# Stepwise swaps in a minibinder against a Knr4/Smi1-like protein

The target was a Knr4/Smi1-like domain-containing protein from Bacillales.

Target sequence: MQSNQEVLTEARLQVFERIIGVQLPNHYRDFLLRYNGGYPKPYYFIISEGQGKGMVNIFYGIGGMYDNLDKKIDIFDDILNAGFLPIADDSGGNQICIGLTEKCFGNIYFGIHDEDTEDMDNMYFISENFKVFLENLYDDTEE

Starting binder: MSSLLEFVYPSKEGERRERDIRIADEHERERKEIYRRYKSGEISFAEMMRLFAEAHDRMLERLLQ

All structures and binding effects described here were computed, and none was measured.

## Step 1: L63V

Binder Leu63, in the second helix, rested against target Tyr39. Predicted affinity fell, so the starting design remained the incumbent. Valine kept no steady target contact and was probably too short to reach the ring.

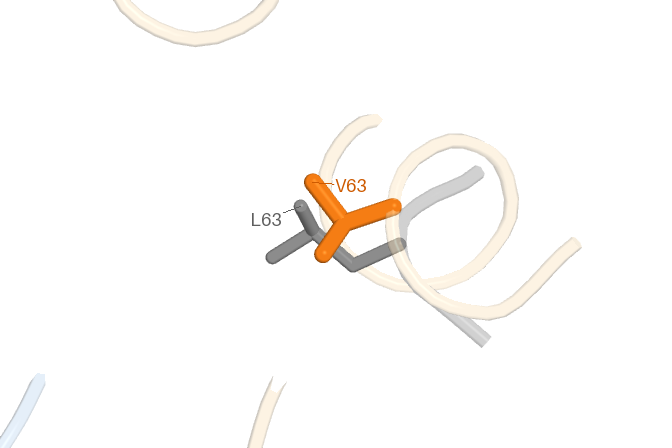
Close-up of L63V, with the old binder laid onto the new pose, the old side chain gray and the new one orange; target residues, blue in the close-ups, are too distant to be drawn here. In every panel, a dashed line is a polar contact in that particular model; some don't hold up in repeat predictions, and the text doesn't count them.

## Step 2: L4I

Binder Leu4, in the N-terminal loop, only grazed target Lys41 and Pro42. Predicted affinity was essentially unchanged, and the swap was not kept. Isoleucine made the same glancing contacts, suggesting that shape mattered little here.

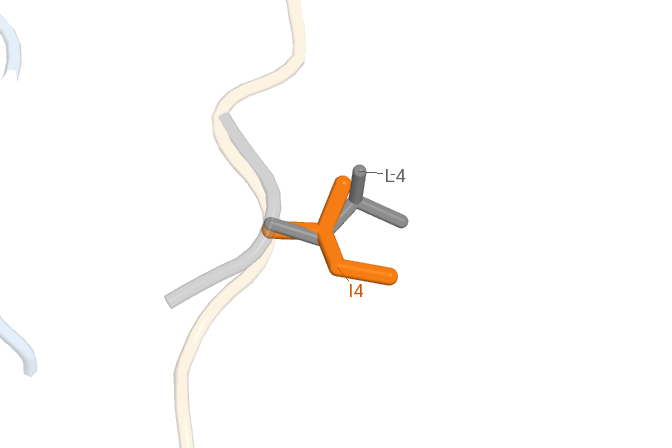
Close-up of L4I, with no target residue near enough to be drawn.

## Step 3: A53L

Binder Ala53, in the second helix, lay against target Tyr43. The modelled interaction became much weaker, and the swap was dropped. The binder could no longer be placed reliably, so its contacts were uncertain; a bulky nonpolar group may not have fitted beside Tyr43.

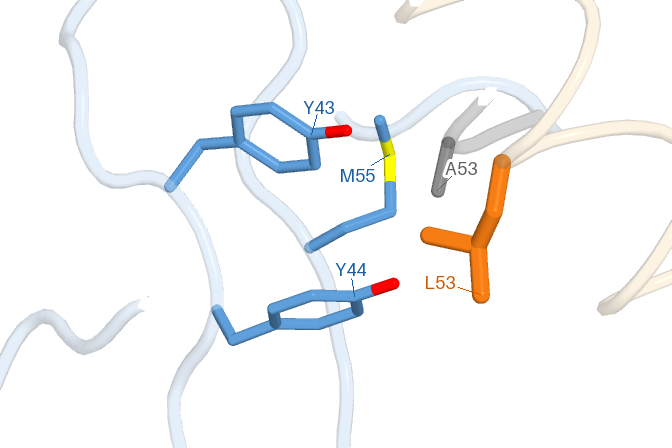
Close-up of A53L with target Tyr43, Tyr44 and Met55.

## Step 4: M1L+L60M

Binder Met1 brushed target Glu135 and Asn136, while Leu60 in the second helix contacted target Tyr39 and Lys41. The pair lowered predicted affinity and was discarded. Leu1 reached target Leu134, but Met60 kept only Tyr39. Losing Lys41 may have been costly, although the swaps could not be judged separately.

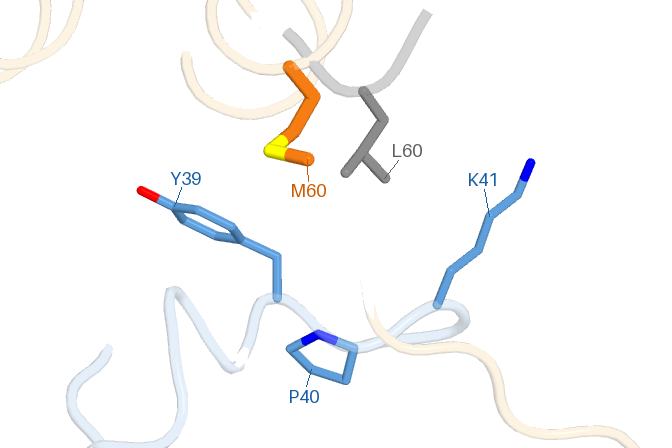
Close-up of L60M with target Tyr39, Pro40 and Lys41.

## Step 5: A53D

This swap also replaced binder Ala53, which touched target Tyr43. Predicted affinity held level, and the incumbent stayed. Aspartate hydrogen-bonded to target Tyr43 and Tyr44. Being smaller than leucine and able to accept hydrogen bonds may explain why it was tolerated.

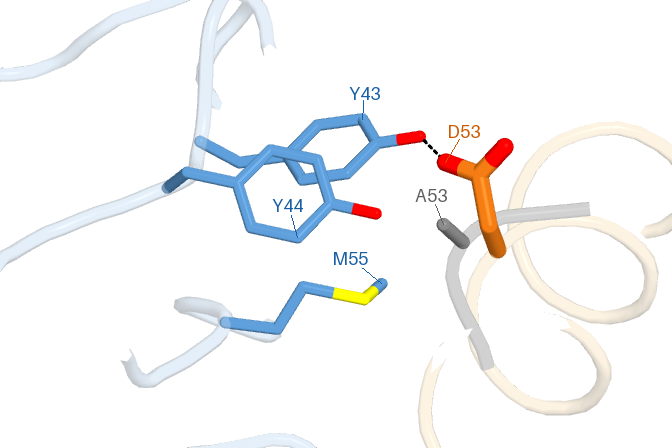
Close-up of A53D with target Tyr43, Tyr44 and Met55.

## Step 6: E6R

Binder Glu6, in the short strand, paired backbone to backbone with target Lys41. Predicted affinity rose, making this design the incumbent. Arginine kept the hydrogen bond and also lay along Lys41, while binder Tyr9 and His56 gained hydrogen bonds to the target backbone. Since arginine and lysine are both positive, added surface contact was a likelier cause than charge.

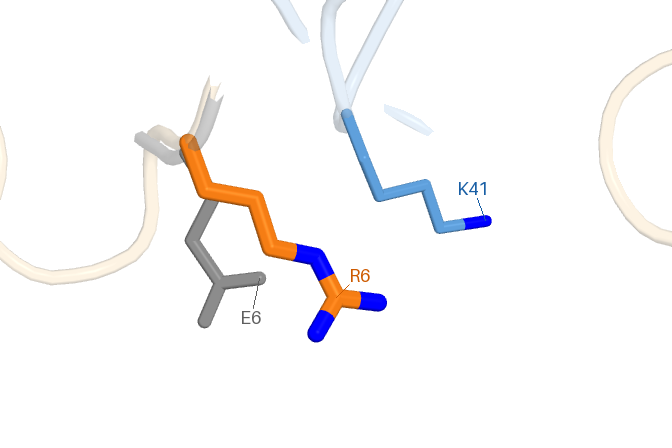
Close-up of E6R with target Lys41.

## Step 7: F7L+V8M

In the binder strand, Phe7 nestled among target Phe31, Tyr35, Pro40, Phe59 and Leu134, and Val8 paired with the backbone of target Tyr39. Predicted affinity fell sharply, and neither swap was kept. Met8 preserved the pairing and touched Lys41, but Leu7 lost Phe59 and Leu134. An underfilled hydrophobic pocket was a plausible cause, though neither swap was isolated.

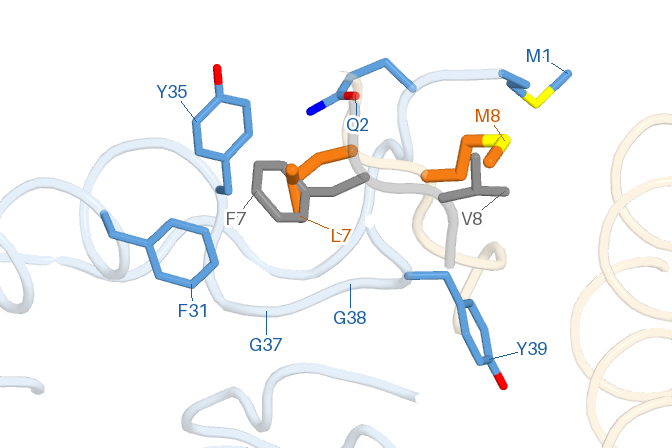
Close-up of F7L+V8M with target residues including Phe31, Tyr35 and Tyr39.

## Step 8: R6F+Y9F

Binder Arg6 adjoined target Lys41. Tyr9, in the following loop, touched target Gln5, Gly38, Ile58 and Met65 and hydrogen-bonded to Tyr66 and Asp67. The modelled interaction was about as strong as before, leaving the incumbent in place. Phe6 retained the Lys41 contacts; Phe9 gained Gly37 but lost Ile58 and the hydrogen bonds. Opposing effects may have cancelled.

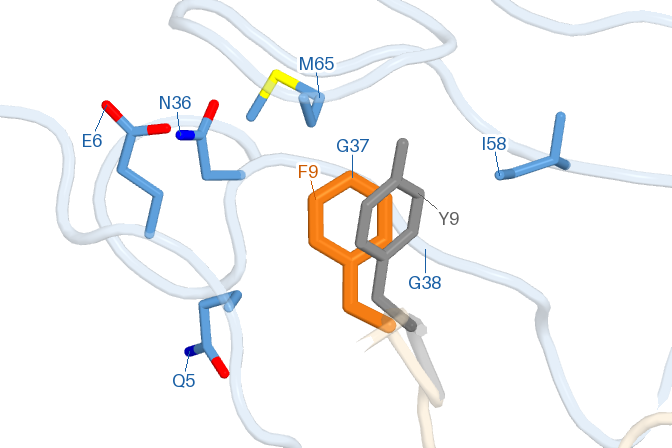
Close-up of Y9F with target residues including Gln5, Gly37, Gly38, Ile58 and Met65.

## Step 9: R6Y

Binder Arg6 met target Lys41 through both backbone and side chain. With tyrosine, the modelled interaction grew stronger, and the swap was carried forward. Unchanged contacts left the gain unexplained, but a neutral ring could have covered the lysine's aliphatic stem without repelling its charge.

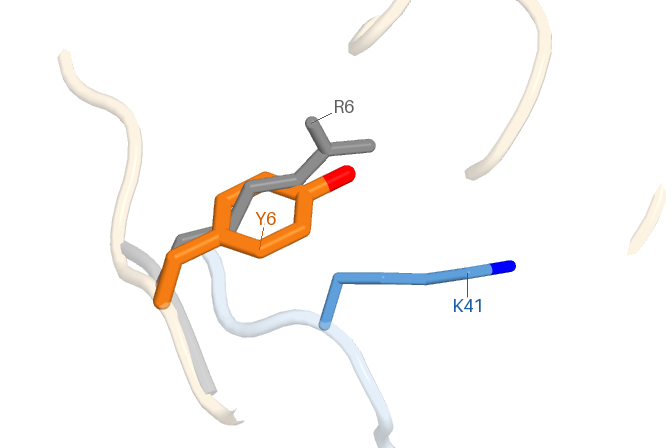
Close-up of R6Y with target Lys41.

## Step 10: M1S+Y9H

In the incumbent, binder Met1 had no steady partner and Tyr9 leaned on target Gln5. Predicted affinity rose, and both swaps were adopted. Ser1 stayed free, whereas His9 hydrogen-bonded to target Gln5 and the backbone of Tyr35 and Gly37, settling against Gly37 and Gly38. A compact polar ring may have suited this exposed backbone, but the gain belonged to the pair.

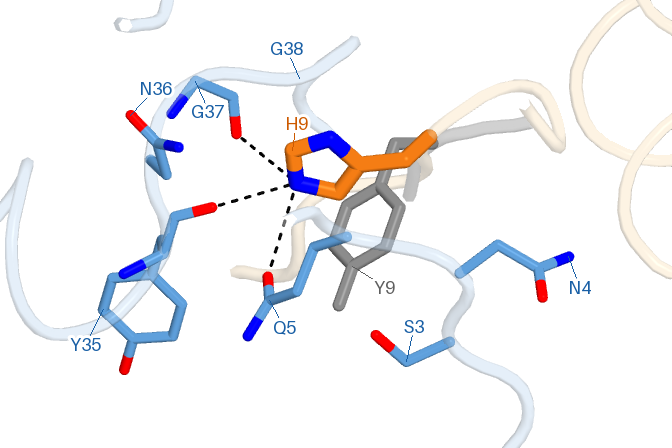
Close-up of Y9H with target residues including Gln5, Tyr35, Gly37 and Gly38.

## Step 11: H56M

Binder His56, in the second helix, sat among target Tyr39, Tyr43, Met55 and Asn57 and hydrogen-bonded to the Pro40 backbone. Predicted affinity hardly moved, so histidine stayed. Methionine kept those neighbours without the hydrogen bond, suggesting that filling the space mattered most.

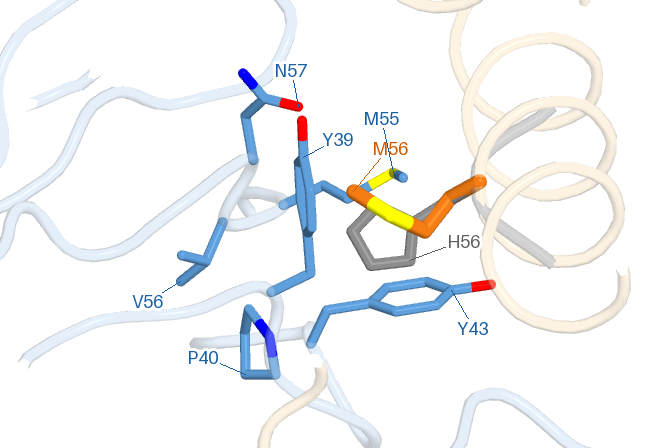
Close-up of H56M with target residues including Tyr39, Pro40, Tyr43, Met55 and Asn57.

## Step 12: R31K

Binder Arg31, in the first helix, touched target Asn57 and Ser91, hydrogen-bonding to the former and to the backbone of the latter. The modelled interaction weakened, and arginine was retained. Lysine still touched Ser91 but made neither hydrogen bond, so positive charge alone apparently could not replace the branched guanidinium group.

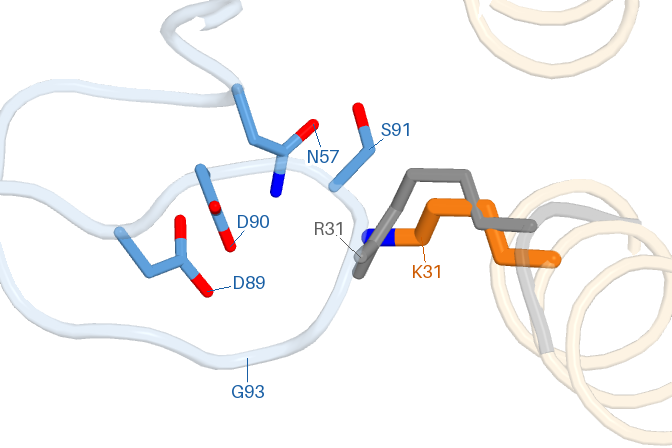
Close-up of R31K with target Asn57, Asp89, Asp90, Ser91 and Gly93.

## Step 13: R31S

Binder Arg31, bridging target Asn57 and Ser91, was next exchanged for a small polar residue. Predicted affinity declined, and the incumbent stood. Like lysine, serine touched only Ser91, consistent with a need for both arginine's reach and its hydrogen bonds.

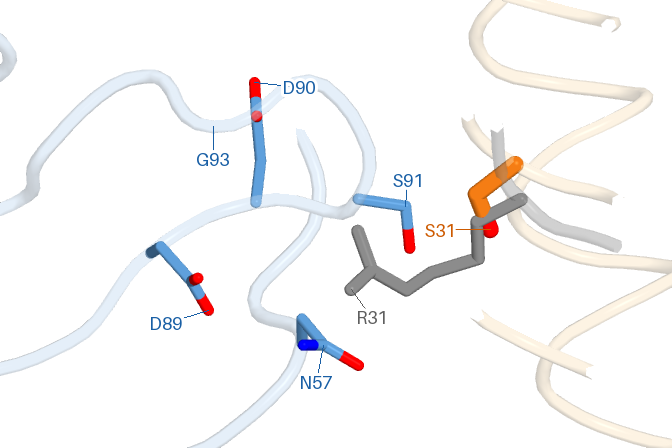
Close-up of R31S with target Asn57, Asp89, Asp90, Ser91 and Gly93.

## Step 14: L4K

Binder Leu4 still only skimmed target Lys41 and Pro42. Lysine made no real difference to predicted affinity and was not kept. It remained equally peripheral, which probably explained the tolerance of an added charge.

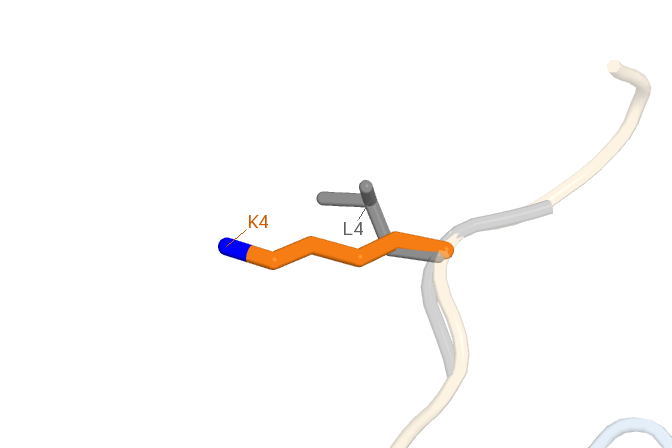
Close-up of L4K, with no target residue near enough to be drawn.

## Step 15: F7Y

Binder Phe7 occupied the pocket lined by target Phe31, Tyr35, Pro40, Phe59 and Leu134. The modelled interaction became far weaker, and the swap was rejected. Tyrosine left the pocket and touched target Ser3 instead. Its hydroxyl was probably too bulky or polar for a cavity that leucine had appeared to underfill.

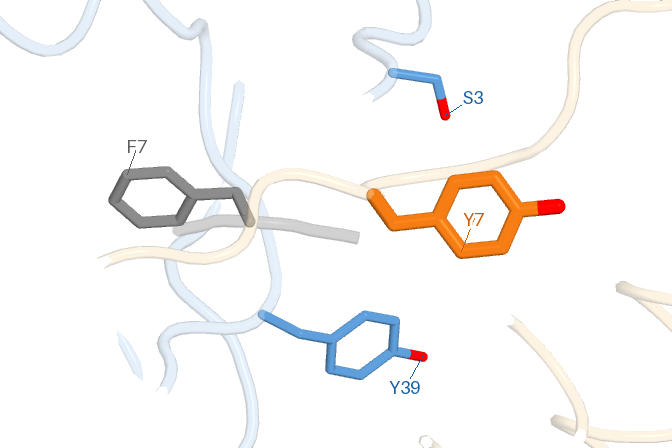
Close-up of F7Y with target Ser3 and Tyr39, the old binder laid onto the new pose.

## Step 16: K12M

Binder Lys12, in the loop after the strand, made only faint contact with target Asn4, Gln5, Glu6, Gly64 and Met65. Predicted affinity rose, and this design became the incumbent. Methionine settled onto Gly64 and Met65, likely because a flexible, uncharged side chain suited that nonpolar patch.

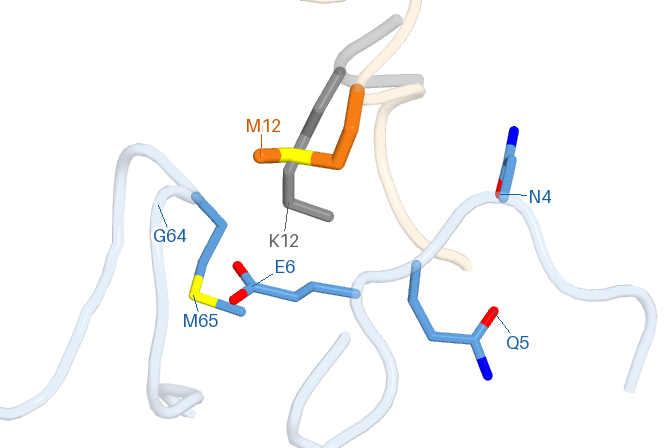
Close-up of K12M with target Asn4, Gln5, Glu6, Gly64 and Met65.

## Step 17: P10Q

Binder Pro10, in the same loop, rested on target Tyr39. Predicted affinity fell, so proline stayed. Glutamine only brushed target Gln5, Tyr39 and Tyr66, and binder His9 lost its close fit against Gly37 and Gly38. Proline probably both covered Tyr39 and stiffened the loop.

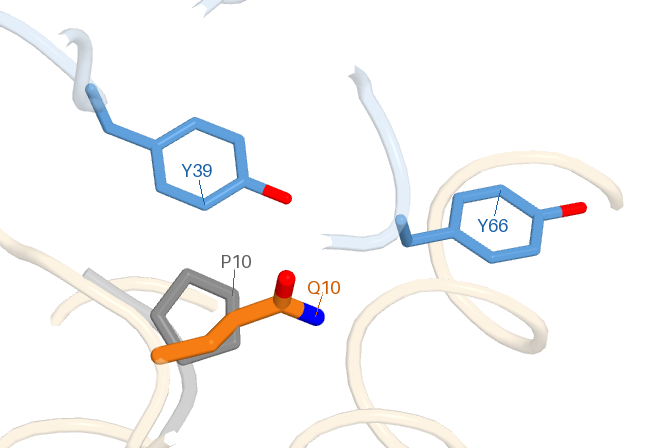
Close-up of P10Q with target Tyr39 and Tyr66.

## Final design

The best design came from step 16 and carried M1S+E6Y+Y9H+K12M. Its interface was modelled with confidence, and its predicted affinity was far above that of the start.

Final binder: SSSLLYFVHPSMEGERRERDIRIADEHERERKEIYRRYKSGEISFAEMMRLFAEAHDRMLERLLQ

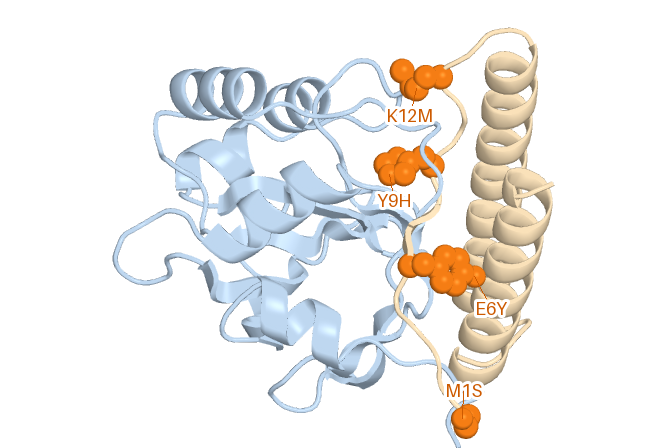
The whole final complex, with the target pale blue, the binder pale orange and side chains that differ from the start as orange spheres.

## What the target wants

The predictions favored a binder strand paired with target Tyr39 and Lys41, with binder Phe7 filling the adjacent hydrophobic pocket and Tyr6 lying along Lys41. In the following loop, they favored rigid Pro10 against target Tyr39 and nonpolar Met12 against target Gly64 and Met65. Polar His9 fitted the target backbone near Gly37, although it was tested only alongside M1S.

In the binder helices, the models preferred arginine at 31 for target Asn57 and Ser91, and leucine's reach at 63 for target Tyr39. Position 56 accepted histidine or methionine, position 53 accepted alanine or aspartate, and peripheral position 4 tolerated both swaps tried.

The largest predicted losses, and so the changes most worth avoiding, were a hydroxyl on the ring at binder position 7, the F7L+V8M pair, and leucine at 53.